Substitutions in a minibinder against a Youngiibacter DUF5655 protein

The target was a DUF5655 domain-containing protein from Youngiibacter.

Target sequence: MDMLSADSLHRFFRADEGRVSLFCCIREAIGAFGDSNEQMGKSQISFGTRRKFAWVWMPVHTGKGRPEGCLVLTLSLRRKADSLRIAEAVEPYPGRWTTHIIISDARDIDDEVRGLIEEAYLLSK

Starting binder sequence: DEEKEEIIREIMSMLKEIIYAADLSDEEDEDLINEIIIMLSQIFPPKIVRDIVKEIMEAIKSR

Computed backbone of the complex, before any changes:
Amino acid sequence: MDMLSADSLHRFFRADEGRVSLFCCIREAIGAFGDSNEQMGKSQISFGTRRKFAWVWMPVHTGKGRPEGCLVLTLSLRRKADSLRIAEAVEPYPGRWTTHIIISDARDIDDEVRGLIEEAYLLSK
Amino acid sequence: DEEKEEIIREIMSMLKEIIYAADLSDEEDEDLINEIIIMLSQIFPPKIVRDIVKEIMEAIKSR
Repeated sequence: MDMLSADSLHRFFRADEGRVSLFCCIREAIGAFGDSNEQMGKSQISFGTRRKFAWVWMPVHTGKGRPEGCLVLTLSLRRKADSLRIAEAVEPYPGRWTTHIIISDARDIDDEVRGLIEEAYLLSK
Repeated sequence: DEEKEEIIREIMSMLKEIIYAADLSDEEDEDLINEIIIMLSQIFPPKIVRDIVKEIMEAIKSR
């Protein structure tokens, strides 16, 4: 398992310890389903196996539904998931769904979200 | 406002040219589009992101 260093996460999240901690919770939830590769881009951290399946990023604008300190977990799915946990979803190709979930607290990573993570992970293989 | 709309049009034009020039496989296109959606979603409201993506995908389809 290739994990990004604490120093790189600190820089990426601009020293927001709450967001670093929350990212580590997301990483742990993803890691429960098996190994994946983490890659740090300029504005997002991706997880992949054969294909990338999950991304974590910070919204620039906070407000309604995007509380201060939140992260967005984006999953690549092959269906429009029917869940109140989904903040937005875009279908760029037929049957391909870019699905956004807001994570504001570790408790937001519940069984419903974990199920969606597992689905995206298995599709990536 | 008009200034934001002009910036959005310039972004769309640049993205269309990059995607056309890259001549990527279907899987590479999907990864690139997902990351474009994320970058746009950091800045723009969901409706604007959907509109930009729709126009980009229509342009790709027509090449």

All structures and changes in binding described here were predicted by computer, and none was measured.

The first candidate changed isoleucine 43 to leucine, and predicted binding was essentially unchanged. Ile43, in the binder's second helix, only grazed target His61, and leucine similarly brushed His61 and Val60. A backbone hydrogen bond between binder Gln42 and target Val60 disappeared without evident cost. The starting design was retained.

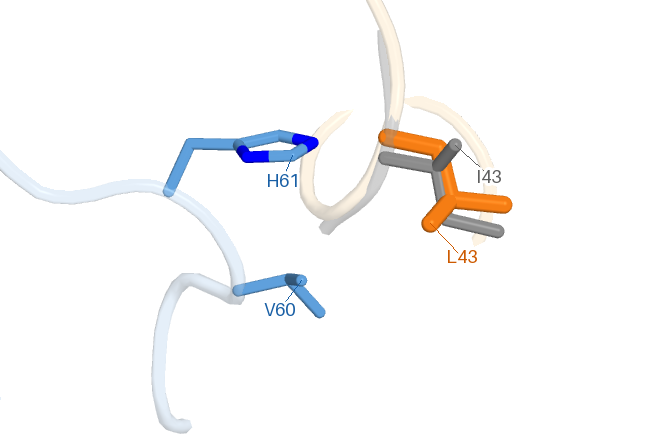
Isoleucine 43 to leucine beside target Val60 and His61, with the old side chain gray, the new one orange and target residues blue. In every panel, a dashed line is a polar contact in that particular model; some don't hold up in repeat predictions, and the text doesn't count them.

Changing glutamate 30 to tryptophan and isoleucine 37 to threonine gave weaker predicted binding. Both positions lay in the second helix. Glu30 had formed salt bridges with target Arg51 and Arg96, whereas the uncharged tryptophan only rested against them and Tyr93. Ile37 had covered target Val90, Pro92 and Thr98, but the smaller, polar threonine reached only Thr98. Either loss could have mattered, and the pair was discarded.

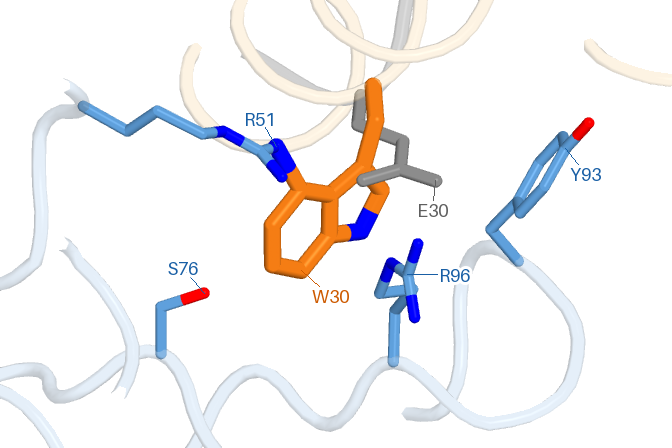
Glutamate 30 to tryptophan, with target Arg51, Ser76, Tyr93 and Arg96.

A candidate combining glutamate 27 to serine, isoleucine 33 to alanine and serine 41 to lysine greatly underperformed the starting design in silico. Along the second helix, Glu27 had paired with target Arg50, Ile33 had lain against target Pro92 and Tyr93, and Ser41 had fitted beside target Trp57. The altered binder could not be placed reliably, so lost charge, lost nonpolar surface and crowding by lysine all remained possible causes.

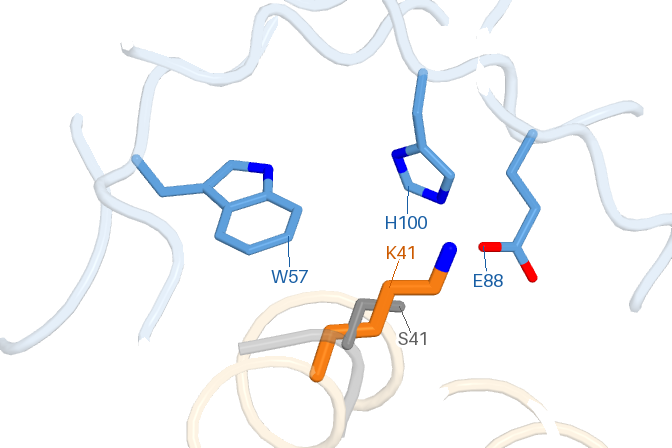
Serine 41 to lysine, with target Trp57, Glu88 and His100.

With glutamate 30 to serine and valine 53 to lysine, predicted binding was far weaker. No dependable model of the complex emerged. Serine could not have preserved the salt bridges of Glu30, and lysine put a charge in the third helix where Val53 had met the nonpolar target residues Val90 and Pro92. Burying an unpaired charge is generally costly, although this candidate did not separate the two effects.

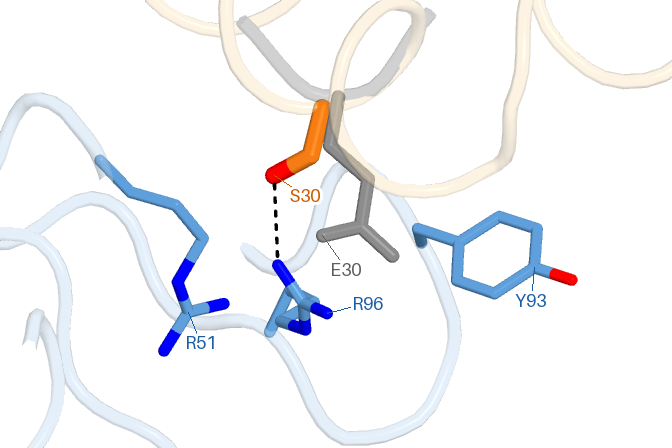
Glutamate 30 to serine, with target Arg51, Tyr93 and Arg96.

Methionine 57 to tyrosine performed about as well as the starting design in silico and was not kept. From the third helix, Met57 had touched target Pro92 and Tyr93, while the new ring lay against Tyr93 and Pro94. One set of largely nonpolar contacts had apparently been traded for another of similar value.

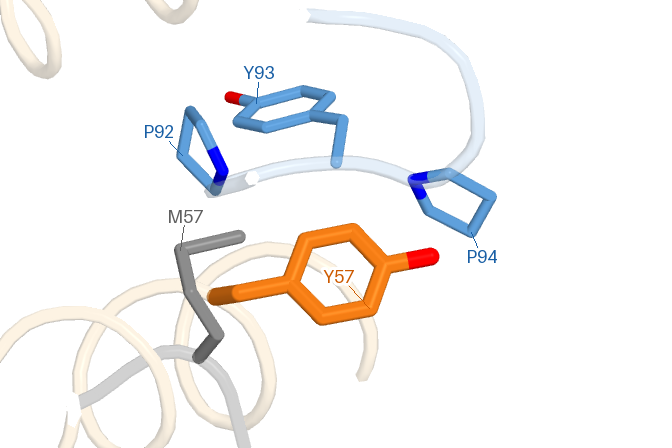
Methionine 57 to tyrosine, with target Pro92, Tyr93 and Pro94.

The substitution of isoleucine 38 to lysine made predicted binding much weaker. Ile38 had projected from the second helix into a site lined by target Gln44, Trp55, Trp57 and Thr74. With lysine there, the binder's position became uncertain. Because this substitution was made alone, it marked position 38 as sensitive, probably because the tryptophan rings suited a compact hydrophobic group far better than a charged one.

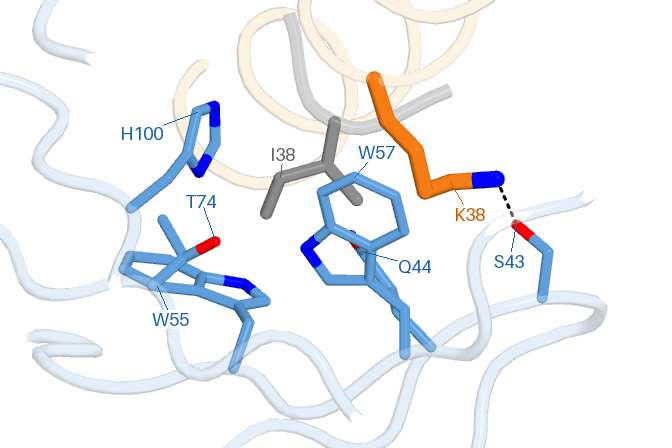
Isoleucine 38 to lysine, with target residues including Gln44, Trp55, Trp57 and Thr74.

Glutamate 30 to tyrosine left predicted binding about level. The ring gave up the salt bridges to target Arg51 and Arg96 and settled against Pro92 and Arg96, while binder Glu27 switched its salt bridge from target Arg50 to Arg96. The charge at position 30 thus seemed replaceable, which cast suspicion on Thr37 and Lys53 in the earlier pairs without proving them responsible. Glutamate stayed.

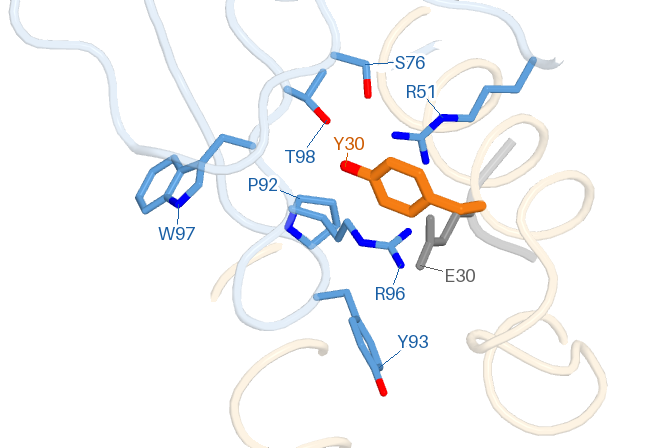
Glutamate 30 to tyrosine, with target residues including Arg51, Pro92, Tyr93 and Arg96.

The next candidate changed proline 46 to valine and outperformed the starting design in silico. Either residue, early in the third helix, touched target Glu88, so the differences lay nearby. Binder Arg50 left its salt bridge with Glu88 to hydrogen-bond with the backbone of target Ala89 and lie along Val90, and binder Ser41 gained a hydrogen bond to target His100. Removing the rigid proline ring may have allowed a closer fit against this strand. This became the best design so far.

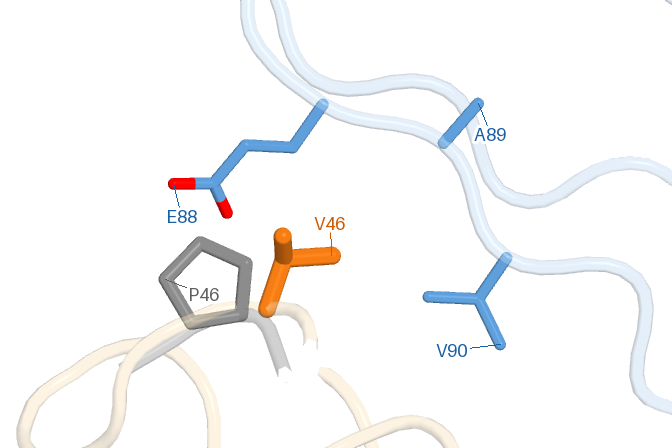
Proline 46 to valine, with target Glu88, Ala89 and Val90.

Methionine 39 to threonine, together with valine 53 to arginine, underperformed the best design so far by a wide margin in silico. The bound arrangement could not be predicted with confidence. Met39, in the second helix, had only skimmed target Ser43 and Gln44, so the likelier cause was again a long, charged side chain facing target Val90 and Pro92, though position 53 had not been changed alone.

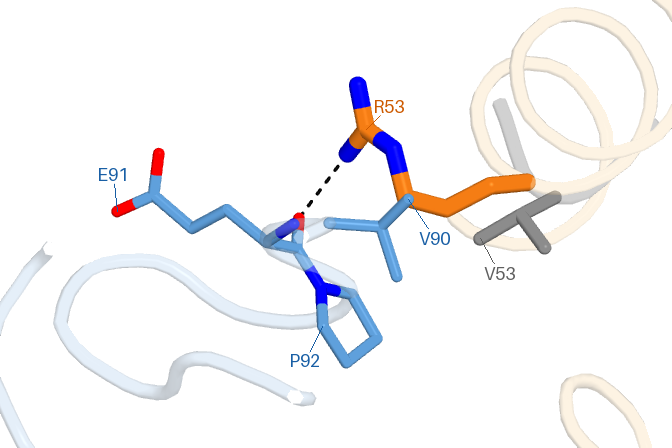
Valine 53 to arginine, with target Val90, Glu91 and Pro92.

Combining aspartate 29 to glutamate, methionine 39 to proline and serine 41 to asparagine made no appreciable difference to predicted binding. Positions 29 and 39 stayed at the fringe of the interface. Asn41 added a hydrogen bond to target Glu88 but no longer touched Trp57, and binder Gln42 lost hydrogen bonds to the backbones of target Ser43 and Val60. Gains and losses may have cancelled, and the substitutions were not adopted.

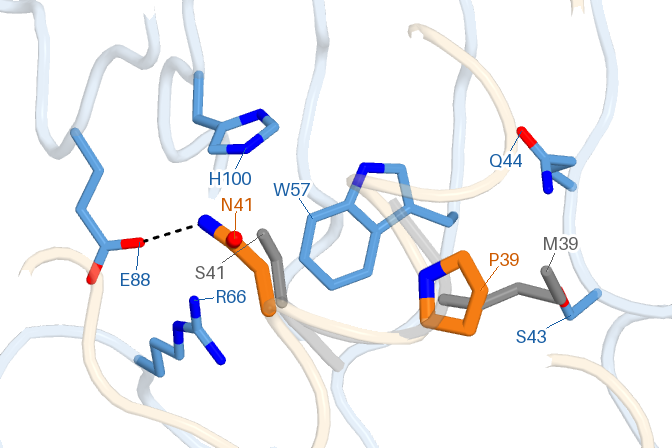
Serine 41 to asparagine and methionine 39 to proline, with target Ser43, Gln44, Trp57, Arg66, Glu88 and His100.

After the substitution of glutamate 27 to methionine, predicted binding was stronger. In the Val46 design, Glu27 had merely leaned on target Arg51, and methionine did the same without carrying a charge. Farther away, binder Glu3 gained a salt bridge to target Arg14, and binder Gln42 a hydrogen bond to the backbone of target Met58. The local contacts did not explain the gain. Met27 joined Val46 in the best design so far.

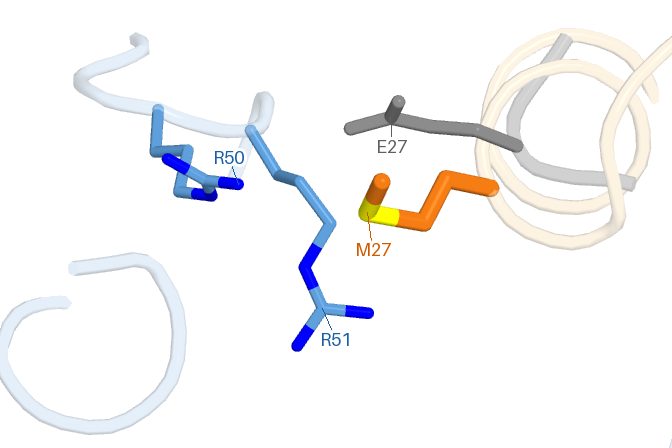
Glutamate 27 to methionine, with target Arg50 and Arg51.

A candidate with methionine 27 to aspartate and leucine 32 to isoleucine outperformed that design in silico. Asp27 formed salt bridges with target Arg50 and Arg51 and a backbone hydrogen bond to Arg51, suggesting that a short acidic side chain suited this basic loop. Position 32, also in the second helix, made no lasting target contact before or after, though an indirect contribution could not be excluded. Both substitutions were carried forward.

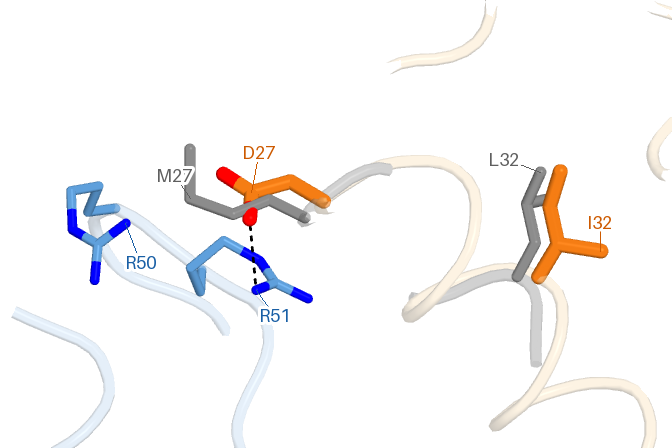
Methionine 27 to aspartate and leucine 32 to isoleucine, with target Arg50 and Arg51.

Aspartate 1 to serine roughly matched the best design so far in silico. Neither residue at the binder's amino terminus engaged the target consistently, which probably explained why removing the charge mattered little. Aspartate was retained.

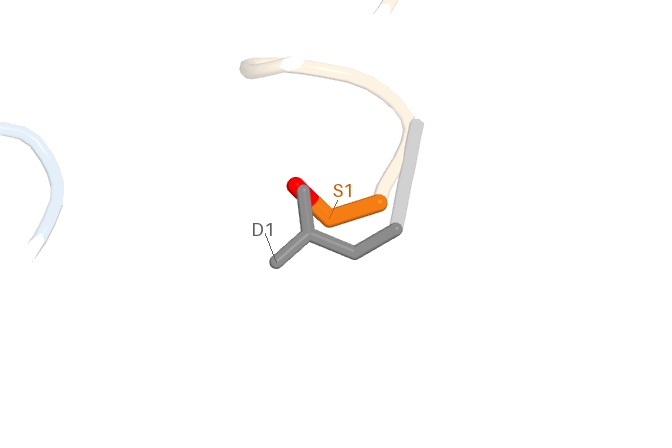
Aspartate 1 to serine, with no target residue near enough to be drawn.

Glutamate 35 to glycine, paired with methionine 57 to phenylalanine, gave far weaker predicted binding. Glycine removed a salt bridge to target Lys52 and may also have loosened the second helix. In the first helix, binder Glu3 and Glu10 lost their respective salt bridges to target Arg14 and Lys42. Phe57 met target Tyr93 and Pro94 much as the tolerated tyrosine had, making glycine the more plausible cause.

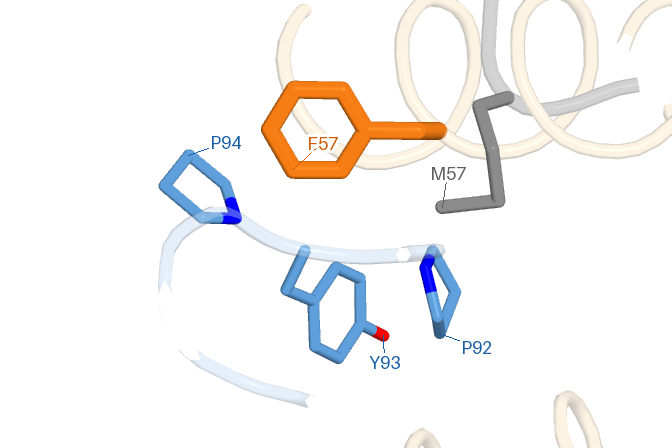
Methionine 57 to phenylalanine, with target Pro92, Tyr93 and Pro94.

The candidate carrying aspartate 31 to isoleucine and glutamine 42 to leucine underperformed severely in silico. In the second helix, position 31 exchanged a salt bridge with target Arg51 for packing against Lys52 and Trp55. Leu42 lay against target Trp57 and Val60 but lacked the hydrogen bonds that Gln42 had made to the backbone of Met58, Val60 and His61. The new nonpolar contacts apparently failed to compensate, and neither substitution was kept.

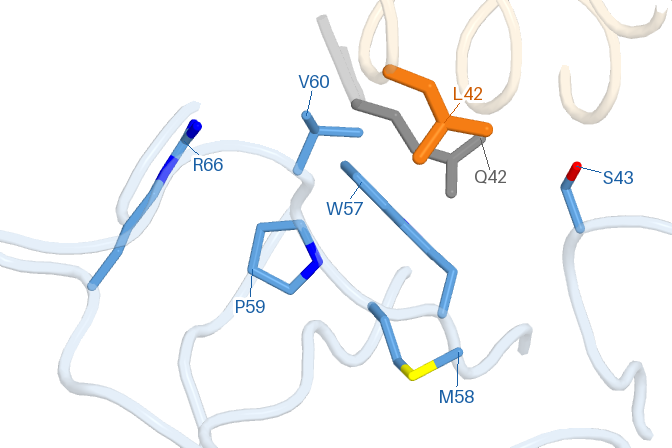
Glutamine 42 to leucine, with target residues including Trp57, Met58 and Val60.

With aspartate 31 to threonine, glutamine 42 to methionine and phenylalanine 44 to tyrosine, predicted binding was stronger than for the best design so far. Thr31 gave up the salt bridge to target Arg51 and touched Lys52. Met42 lay against target Ser43 and Trp57 and kept the backbone hydrogen bond to Val60. In the following loop, Phe44 had grazed target His61, whereas tyrosine had no regular partner.

All three substitutions were kept, and none could be credited alone. Flexible, unbranched methionine may have fitted better than leucine, or threonine better than the bulkier isoleucine. The Val60 hydrogen bond was unlikely to be the whole explanation, since earlier candidates had lost it without penalty.

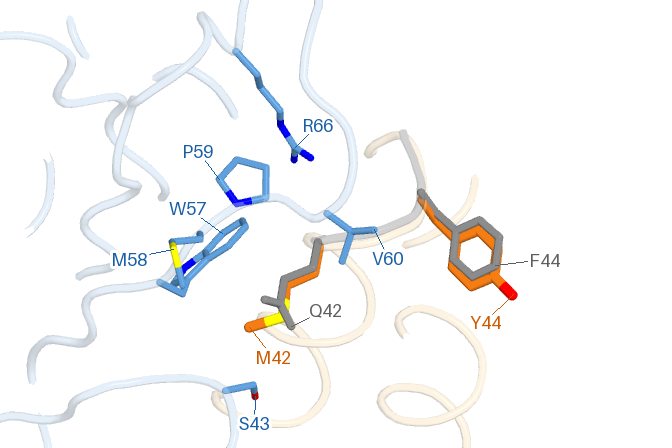
Glutamine 42 to methionine and phenylalanine 44 to tyrosine, with target residues including Ser43, Trp57 and Val60.

Changing glutamate 10 to glutamine and asparagine 34 to threonine left predicted binding much the same. Gln10, in the first helix, stayed against target Lys42 and added a hydrogen bond to Ser43. Thr34, in the second, stayed against target Trp55 but lost the hydrogen bond from asparagine to Thr98. These changes may have offset each other, and the pair was set aside.

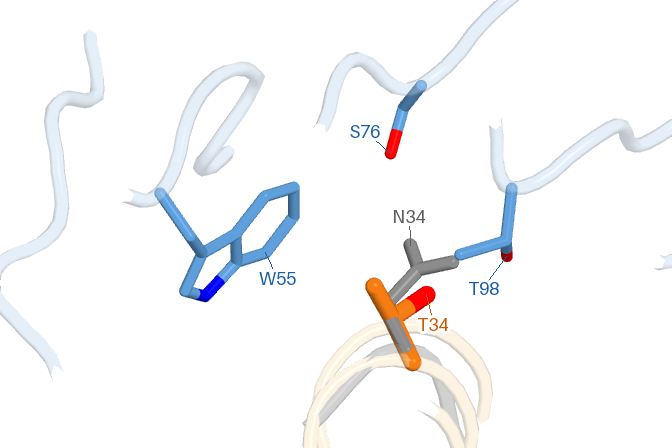
Asparagine 34 to threonine, with target Trp55, Ser76 and Thr98.

The best design overall differed from the start by carrying Asp27, Thr31, Ile32, Met42, Tyr44 and Val46. Its predicted binding was far stronger, and its interface was modelled with confidence.

Final binder sequence: DEEKEEIIREIMSMLKEIIYAADLSDDEDETIINEIIIMLSMIYPVKIVRDIVKEIMEAIKSR

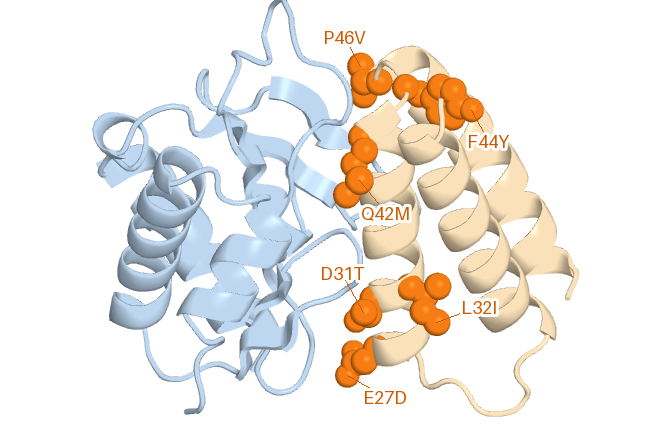
The whole final complex, with the target pale blue, the binder pale orange and side chains that differ from the start as orange spheres.

The predictions favored a binder whose second and third helices covered two largely nonpolar patches. Binder Ile38 sat against target Trp55 and Trp57, with the small Ser41 and flexible Met42 also meeting Trp57. Binder Ile33, Ile37, Val53 and Met57 supplied hydrophobic side chains to the target's Val90, Pro92 and Tyr93 surface, and valine was preferred to proline at nearby position 46. Around these patches, the acidic binder residues Glu3, Asp27, Glu30 and Glu35 paired with target Arg14, Arg50, Arg96 and Lys52, respectively, although charge was dispensable at positions 30 and 31.

The clearest thing to avoid, according to the predictions, was lysine at binder position 38. Candidates with several substitutions also argued, less directly, against a positive charge at 53 or 41, smaller side chains at 33 and 37, glycine at 35, and isoleucine at 31 combined with leucine at 42.